The starting design was a 121-residue nanobody (VHH) modelled against phosphoglucosamine mutase from Actinomycetes, of which the sequence here may be a single domain.

Target: MTVLPQELINVSVADKHAVAQAVSVKQAVADAEAELGERGRVLLRPSGTEQLVRVMVEATTLEAARGTAQRIADIVAKPLS

Starting nanobody: EVQLVESGGGVVQPGGSLRLSCAASGFTGDFDIMSWVRQAPGKGPEWVSSILDFFDLTLYADSVKGRFTISRDNSKNTLYLQMNSLRPEDTALYYCARDELDDDGTSRHYSSQGTLVTVSS

Predicted starting complex, target first:
């Protein structure tokens, strides 16, 4: 598999487990995965030891990876539901 | 050694059903995303479905929505794809993929070899 550009953003959150329940976060991830298809990946996981969520996006260009990662990170930082 | 081994492919008539399995072995941690991808003869890979562990979220390509269901059994480290209402255009080599993101930000990607699904009358 060809190595694609990647961007990783660590997002501090008040409750890393609540992020999994937030509709806005799920929607953002679903939109990004549909947009990227087989041309990239959206990986999110809570830190095992810290109140943060790691957002990694792999895309065909570094600009796309950064833009998508930042958009998701912004939503993760705002726990709307 | 880590492995993804898929099974369940075969020949089925249009309107029929198949259930694909992807057994993971040798992995010591949880996956972040697991996916099914298919490649029809003479075409490039087409993403079919994914399950995102952190969100417990399932996603589907529009071409399979309502007909395919992705699921998992973590006690067996196995990913499934239930394929219903199969059509001739679903004919392809189906393989599974697993993506992991370590705590240090390193990602890993694994894929299986594939199982052939043929939908024909």

Every structure and outcome below was predicted by computer, and none was measured. Residues are numbered sequentially along each chain, without an antibody numbering scheme.

The nanobody lay across both helices and strands of the target. On the helical side, its Phe54, Phe55, Leu57 and Leu59 covered a patch that included target Ala20, Val25, Lys26, Val29, Ala30 and Glu33. On the strand side, its Ile33, Asp99 and Leu101 gathered around target Leu43. Binder Asp99 also formed a salt bridge with target Arg41, while binder Leu101 and Asp103 made backbone hydrogen bonds to target Arg45 and Arg54, respectively. Each mutant was built from and compared with the best design so far, called the template.

## Mutant I33R

With I33R, computed binding went up. Binder Ile33 had rested against target Leu43 alone. Arginine kept that contact, reached target Arg41 and Glu33, and formed a salt bridge with the glutamate. Its long stem and charged tip probably suited a spot where nonpolar surface lies beside an acid. This mutant became the template.

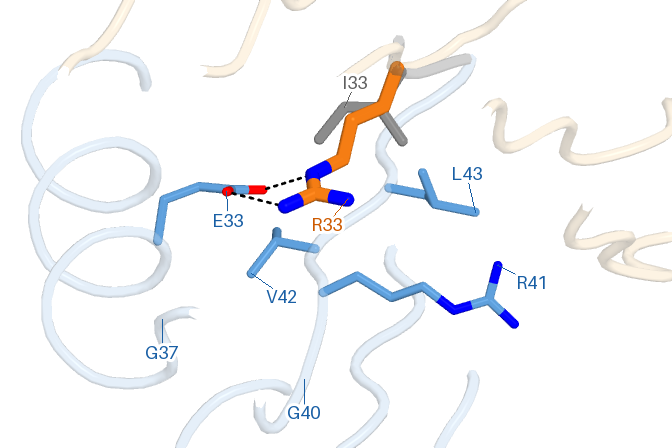
The I33R swap, with the old side chain in gray, the new one in orange and target residues including Glu33, Arg41 and Leu43 in blue. Throughout, dashed lines are the polar contacts of just the one model drawn; the description keeps to bonds found in a majority of the models.

## Mutant L52D

The L52D swap sent computed binding down. Binder Leu52 had only grazed target Val29 and Glu33, and aspartate put a negative charge close to that glutamate. Repulsion between the acids is the likely cause, so even a lightly engaged position can restrict the choice of charge.

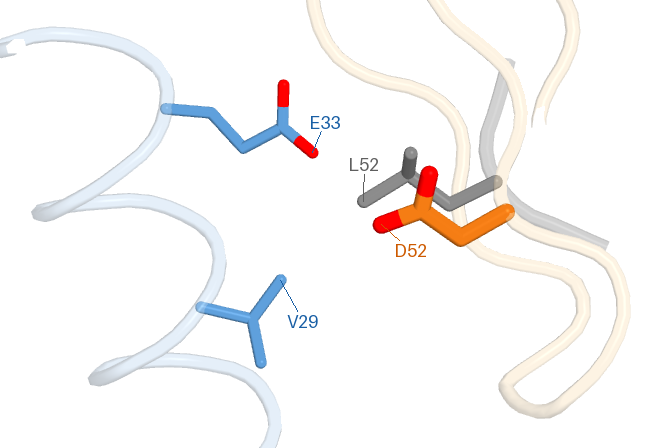
The L52D swap beside target Val29 and Glu33.

## Mutant F54Y

F54Y left computed binding about the same. Like binder Phe54, tyrosine lay against target Val19, Ala20, Leu44 and Pro46, and it added contact with target Val53 and a hydrogen bond to the backbone of target Lys16. Polar contacts appeared elsewhere too. New hydrogen bonds may only repay the cost of taking polar groups out of water, and the template kept Phe54.

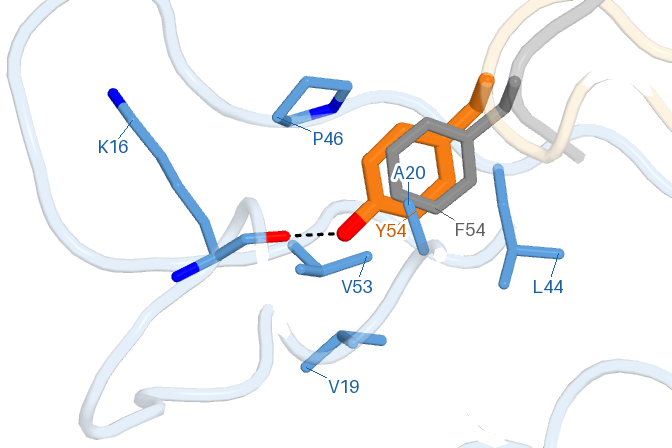
The F54Y swap among target Lys16, Val19, Ala20, Leu44, Pro46 and Val53.

## Mutant R33H/D103S

Computed binding went down with R33H/D103S. Binder His33 made a hydrogen bond to target Glu33 in place of the salt bridge and no longer reached target Arg41. Binder Ser103 kept the backbone hydrogen bond to target Arg54 but lacked the aspartate's bond to the backbone of target Gly48. Losing the charge pair is a plausible cause, though either swap could have contributed.

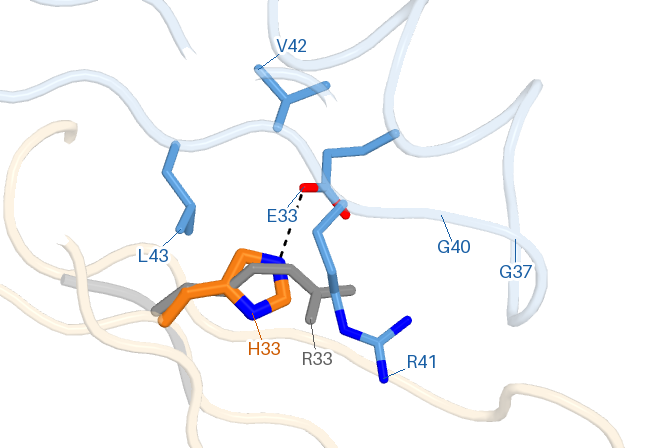
The R33H swap near target Glu33, Arg41 and Leu43.

## Mutant D104K

After D104K, computed binding was essentially unchanged. Binder Asp104 had no consistent partner on the target, and lysine merely brushed target Leu8. Tolerance of a charge reversal suggests that this side chain faced mostly solvent. The swap was not kept.

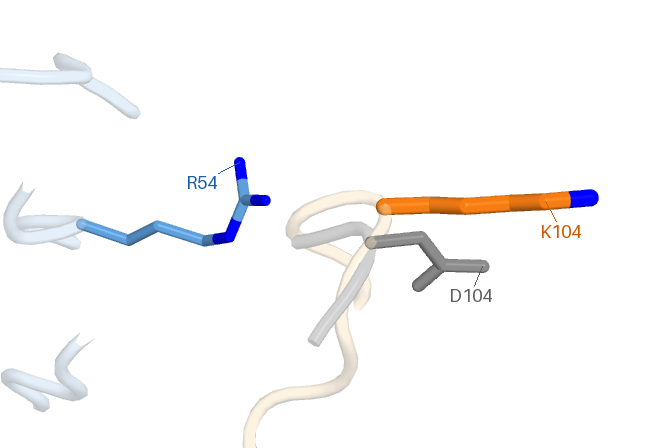
The D104K swap, shown with target Arg54.

## Mutant L101R

L101R drove computed binding down sharply. Binder Leu101 had nestled against target Leu43, Arg45 and Met56. Arginine found a hydrogen bond to target Gln6 but gave up the packing and backbone bond with target Arg45, and the backbone bond between binder Asp103 and target Arg54 also disappeared. A long cation probably fitted poorly on this nonpolar patch flanked by arginines, disturbing the surrounding loop.

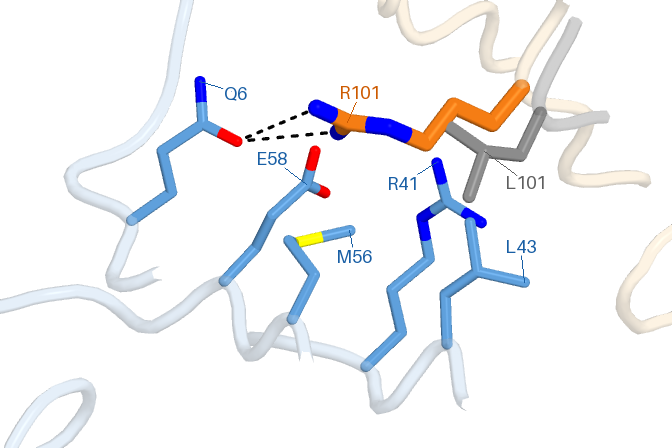
The L101R swap near target Gln6, Leu43 and Met56, with the old binder laid onto the new pose.

## Mutant R33K

Under R33K, computed binding went down. Lysine preserved the salt bridge to target Glu33 and the contact with target Leu43, but lacked the arginine's packing against target Glu33 and Arg41. Positive charge thus seemed to be only part of the contribution from binder Arg33, whose broad, flat guanidinium group offers more surface than an amine.

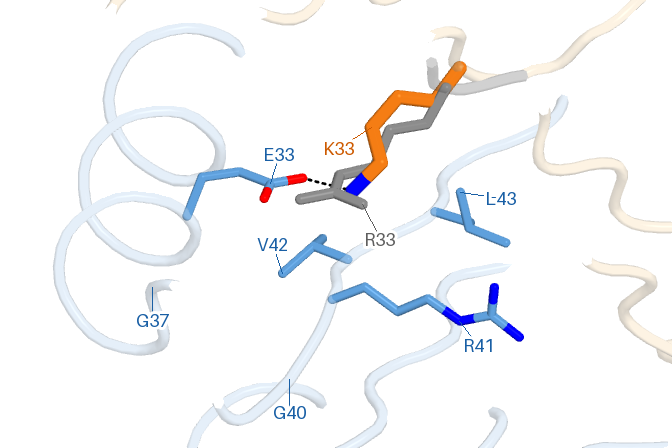
The R33K swap beside target Glu33, Arg41 and Leu43.

## Mutant D99E

D99E brought computed binding down. Glutamate made the same contacts as binder Asp99, touching target Arg41 and Leu43 and pairing with the arginine's charge. Nearby, binder Arg33 stopped packing against target Glu33. The extra methylene may have crowded this cluster, but the contacts do not clearly explain the drop.

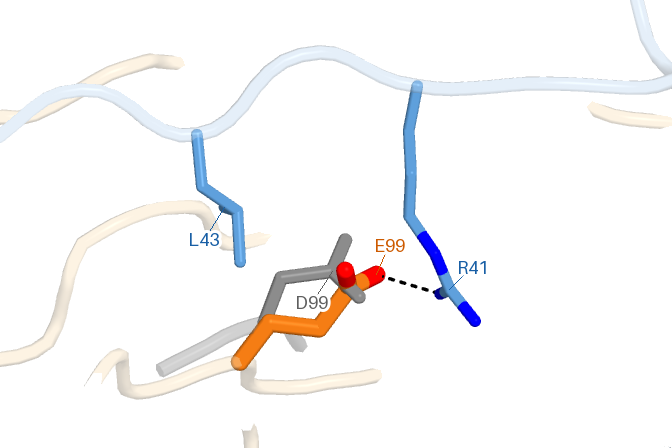
The D99E swap with target Arg41 and Leu43.

## Mutant F54K/L101N

With F54K/L101N, computed binding went far down. The complex could not be modelled reliably, so the new contacts are unknown. In the template, binder Phe54 and Leu101 each covered a largely nonpolar patch of the target. Charged and polar replacements presumably undermined that packing, although the loss cannot be divided between them.

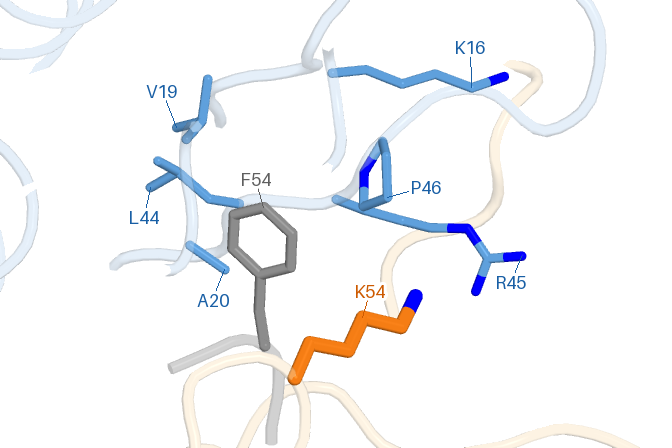
The F54K swap near target Val19, Ala20, Leu44 and Pro46, with the mutant laid onto the template's pose.

## Mutant D104W

D104W made no appreciable difference to computed binding. Tryptophan, like binder Asp104 before it, formed no lasting contact with the target. A large hydrophobic side chain has little to offer without a surface to lie on, and the template retained its aspartate.

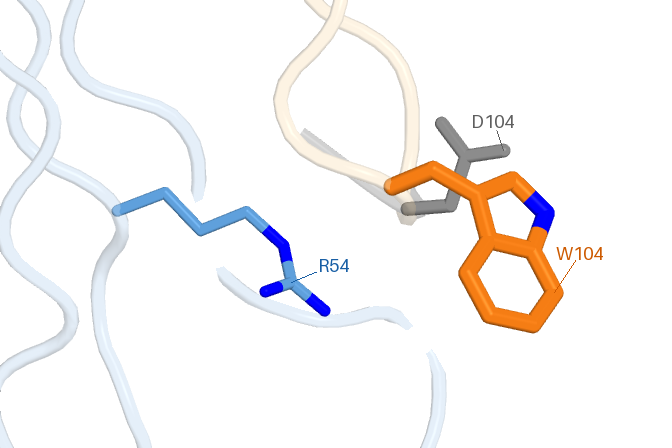
The D104W swap, drawn with target Arg54.

## Mutant L101Y

For L101Y, computed binding went down. Tyrosine retained the leucine's contacts with target Leu43, Arg45 and Met56, including the backbone hydrogen bond, but binder Asp99 lost touch with target Leu43. The larger ring may have fitted at its neighbour's expense.

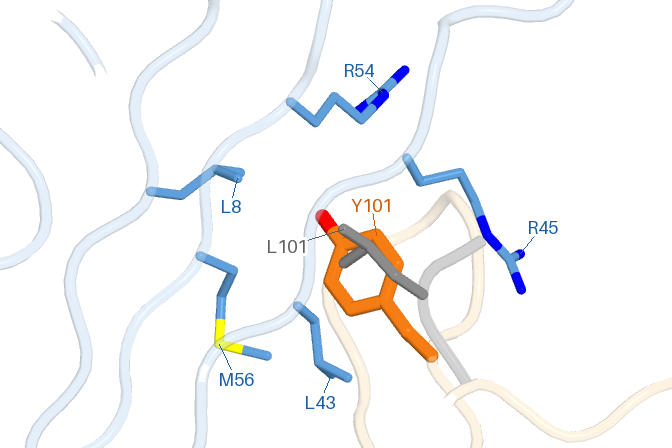
The L101Y swap among target Leu43, Arg45 and Met56.

## Mutant L59G

Removing a side chain through L59G took computed binding down. Binder Leu59 had leaned on target Ala30 and Glu33, whereas glycine made no persistent contact. A new hydrogen bond from binder Ser50 to target Glu33 apparently did not make up for the lost packing, and glycine may also have loosened the binder's backbone.

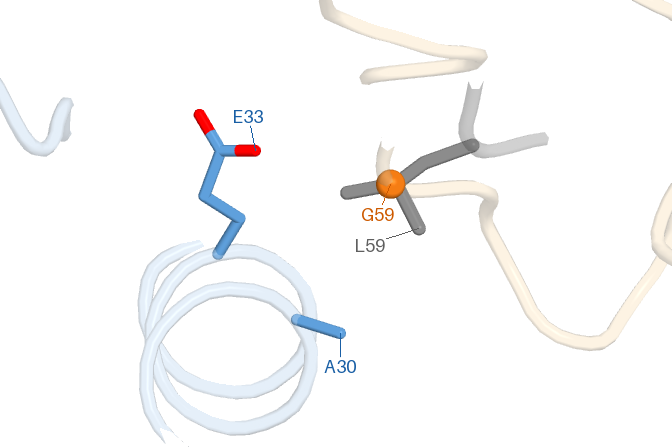
The L59G swap opposite target Ala30 and Glu33.

## Mutant F54L/L101I

The pair F54L/L101I moved computed binding down. Binder Leu54 still met target Ala20, Leu44 and Pro46 but fell short of Val19, and binder Phe55 lost contact with target Val29. Binder Ile101 reproduced the contacts of leucine. This pattern pointed toward the missing aromatic ring, though the mutant alone could not separate the swaps.

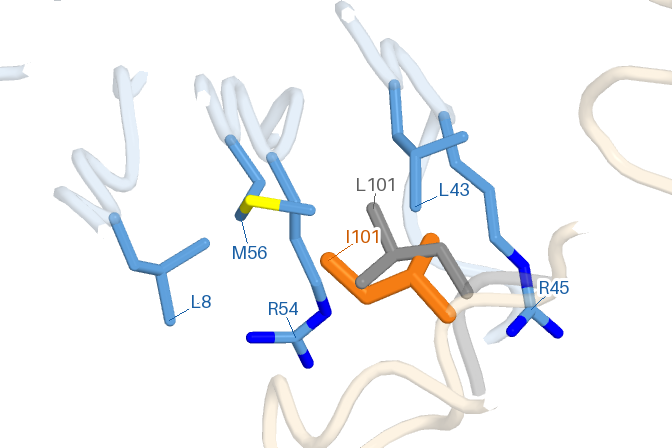
The L101I swap beside target Leu43, Arg45 and Met56.

## Mutant S50K/L52G

When S50K/L52G was introduced, computed binding went down steeply. Binder Ser50 and Leu52 had both skimmed target Glu33, and the mutant yielded no trustworthy placement on the target. Despite the nearby acid, lysine may have been too large for the serine's space, or glycine may have removed support for the adjoining loop. Neither idea could be checked against contacts.

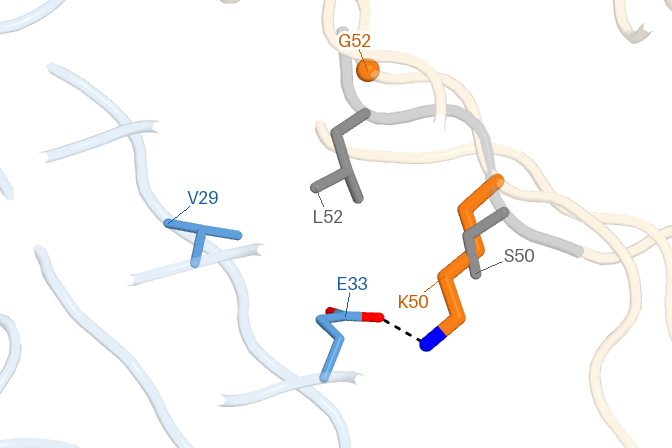
The S50K/L52G swaps with target Val29 and Glu33.

## Mutant L52F/V59 region: L52F/L59V

L52F/L59V pushed computed binding up. Binder Phe52 settled against target Val29 and Glu33, which leucine had hardly reached, while the shorter binder Val59 kept target Ala30 and released Glu33. Binder Trp47 now met target Glu33 and Ala34, and binder Ser50 hydrogen-bonded to that glutamate, although binder Phe54 lost target Val19 and Leu44. Together the swaps seemed to fit the helix more closely, and both entered the template.

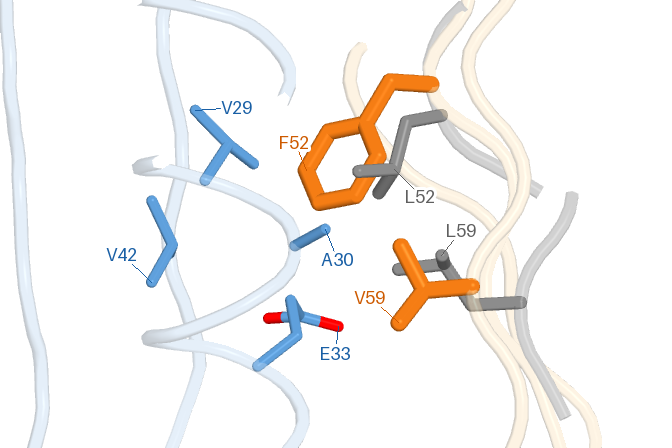
The L52F/L59V swaps near target Val29, Ala30, Glu33 and Val42.

## Mutant F55L

On the new template, F55L sent computed binding up. Leucine kept the contacts of binder Phe55 with target Ala20, Val25, Lys26 and Leu44, along with the backbone hydrogen bond to Lys26, and added target Val29. Binder Phe54 regained target Val19 and Leu44, and binder Phe52 reached target Val42. The smaller side chain probably let the neighbouring rings seat more fully. The swap was carried forward.

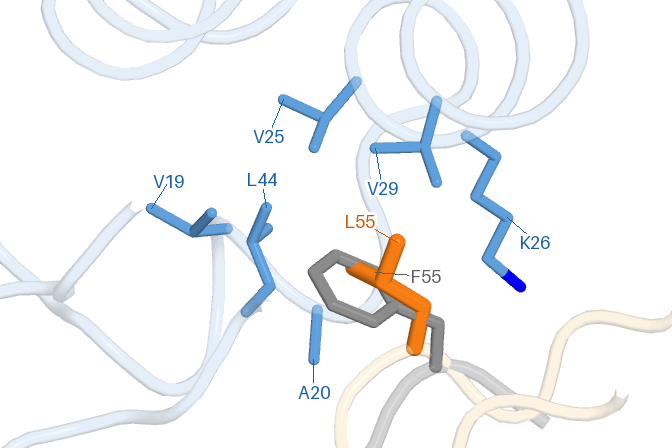
The F55L swap among target Ala20, Val25, Lys26, Val29 and Leu44.

## Mutant L101I

With L101I alone, computed binding held about level. Isoleucine matched the leucine's packing against target Leu43, Arg45 and Met56 and kept the backbone bond, though binder Asp103 lost its salt bridge to target Arg54. This suggests that F54L caused the drop in F54L/L101I, with the caveat that the template had since changed. Binder Leu101 stayed.

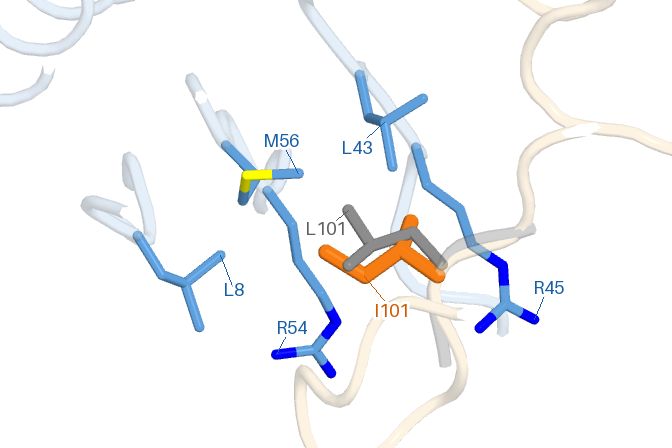
The L101I swap with target Leu43, Arg45, Arg54 and Met56.

## Mutant F52Y/D103N

F52Y/D103N left computed binding roughly where it was. Binder Tyr52 preserved the ring's packing and added hydrogen bonds to target Glu33 and the backbone of target Val42. Binder Asn103 exchanged salt bridges with target Arg45 and Arg54 for a hydrogen bond to Arg45, keeping the backbone bond to Arg54. Gains and losses may have cancelled, or each swap may have mattered little. Neither was adopted.

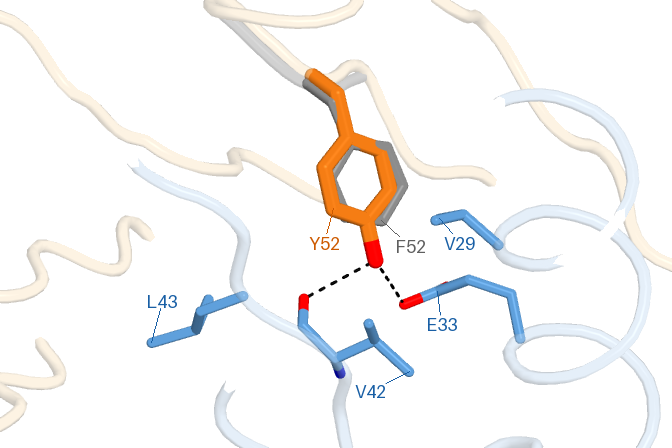
The F52Y swap beside target Val29, Glu33, Val42 and Leu43.

## What the predictions favor

The best design of the series carried I33R/L52F/F55L/L59V, and its computed binding was far above that of the start.

Final nanobody: EVQLVESGGGVVQPGGSLRLSCAASGFTGDFDRMSWVRQAPGKGPEWVSSIFDFLDLTVYADSVKGRFTISRDNSKNTLYLQMNSLRPEDTALYYCARDELDDDGTSRHYSSQGTLVTVSS

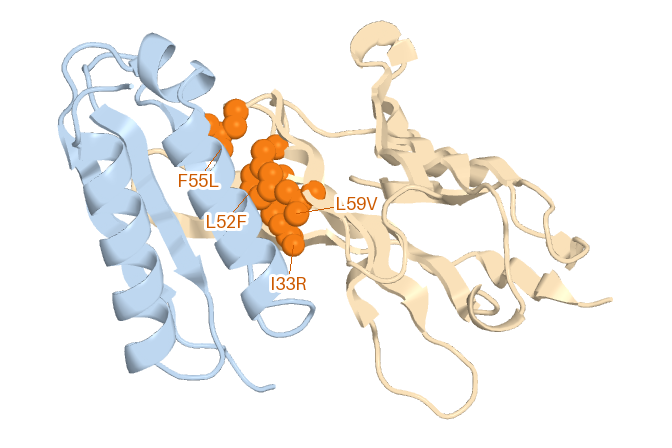
The whole final complex, with the target in pale blue, the binder in pale orange and the side chains that differ from the start as orange spheres.

Along the target's helices, the predictions favor hydrophobic side chains of matched size. Binder Phe52 lay over target Val29 and Glu33, binder Phe54 spanned target Val19, Ala20, Leu44 and Pro46, and leucine did better than phenylalanine at binder position 55. Binder Trp47, Leu57 and Val59 extended this cover, although Val59 and Phe52 were only introduced together.

Toward the strands, the predictions favor arginine at binder position 33, pairing with target Glu33 while lying against target Arg41 and Leu43. They also prefer aspartate over glutamate at binder position 99, and leucine or isoleucine at 101, with the loop's backbone bonds to target Arg45 and Arg54 intact. Binder position 104 accepted very different side chains without benefit.

The binder changes they disfavor are lysine at 33, an acid at 52, glycine at 59, and arginine or tyrosine at 101. Paired swaps also caution against histidine at 33, removing the ring at 54, or combining lysine at 50 with glycine at 52. Overall, computed binding went up with closer packing and a well-placed salt bridge, while extra hydrogen bonds did not reliably raise it.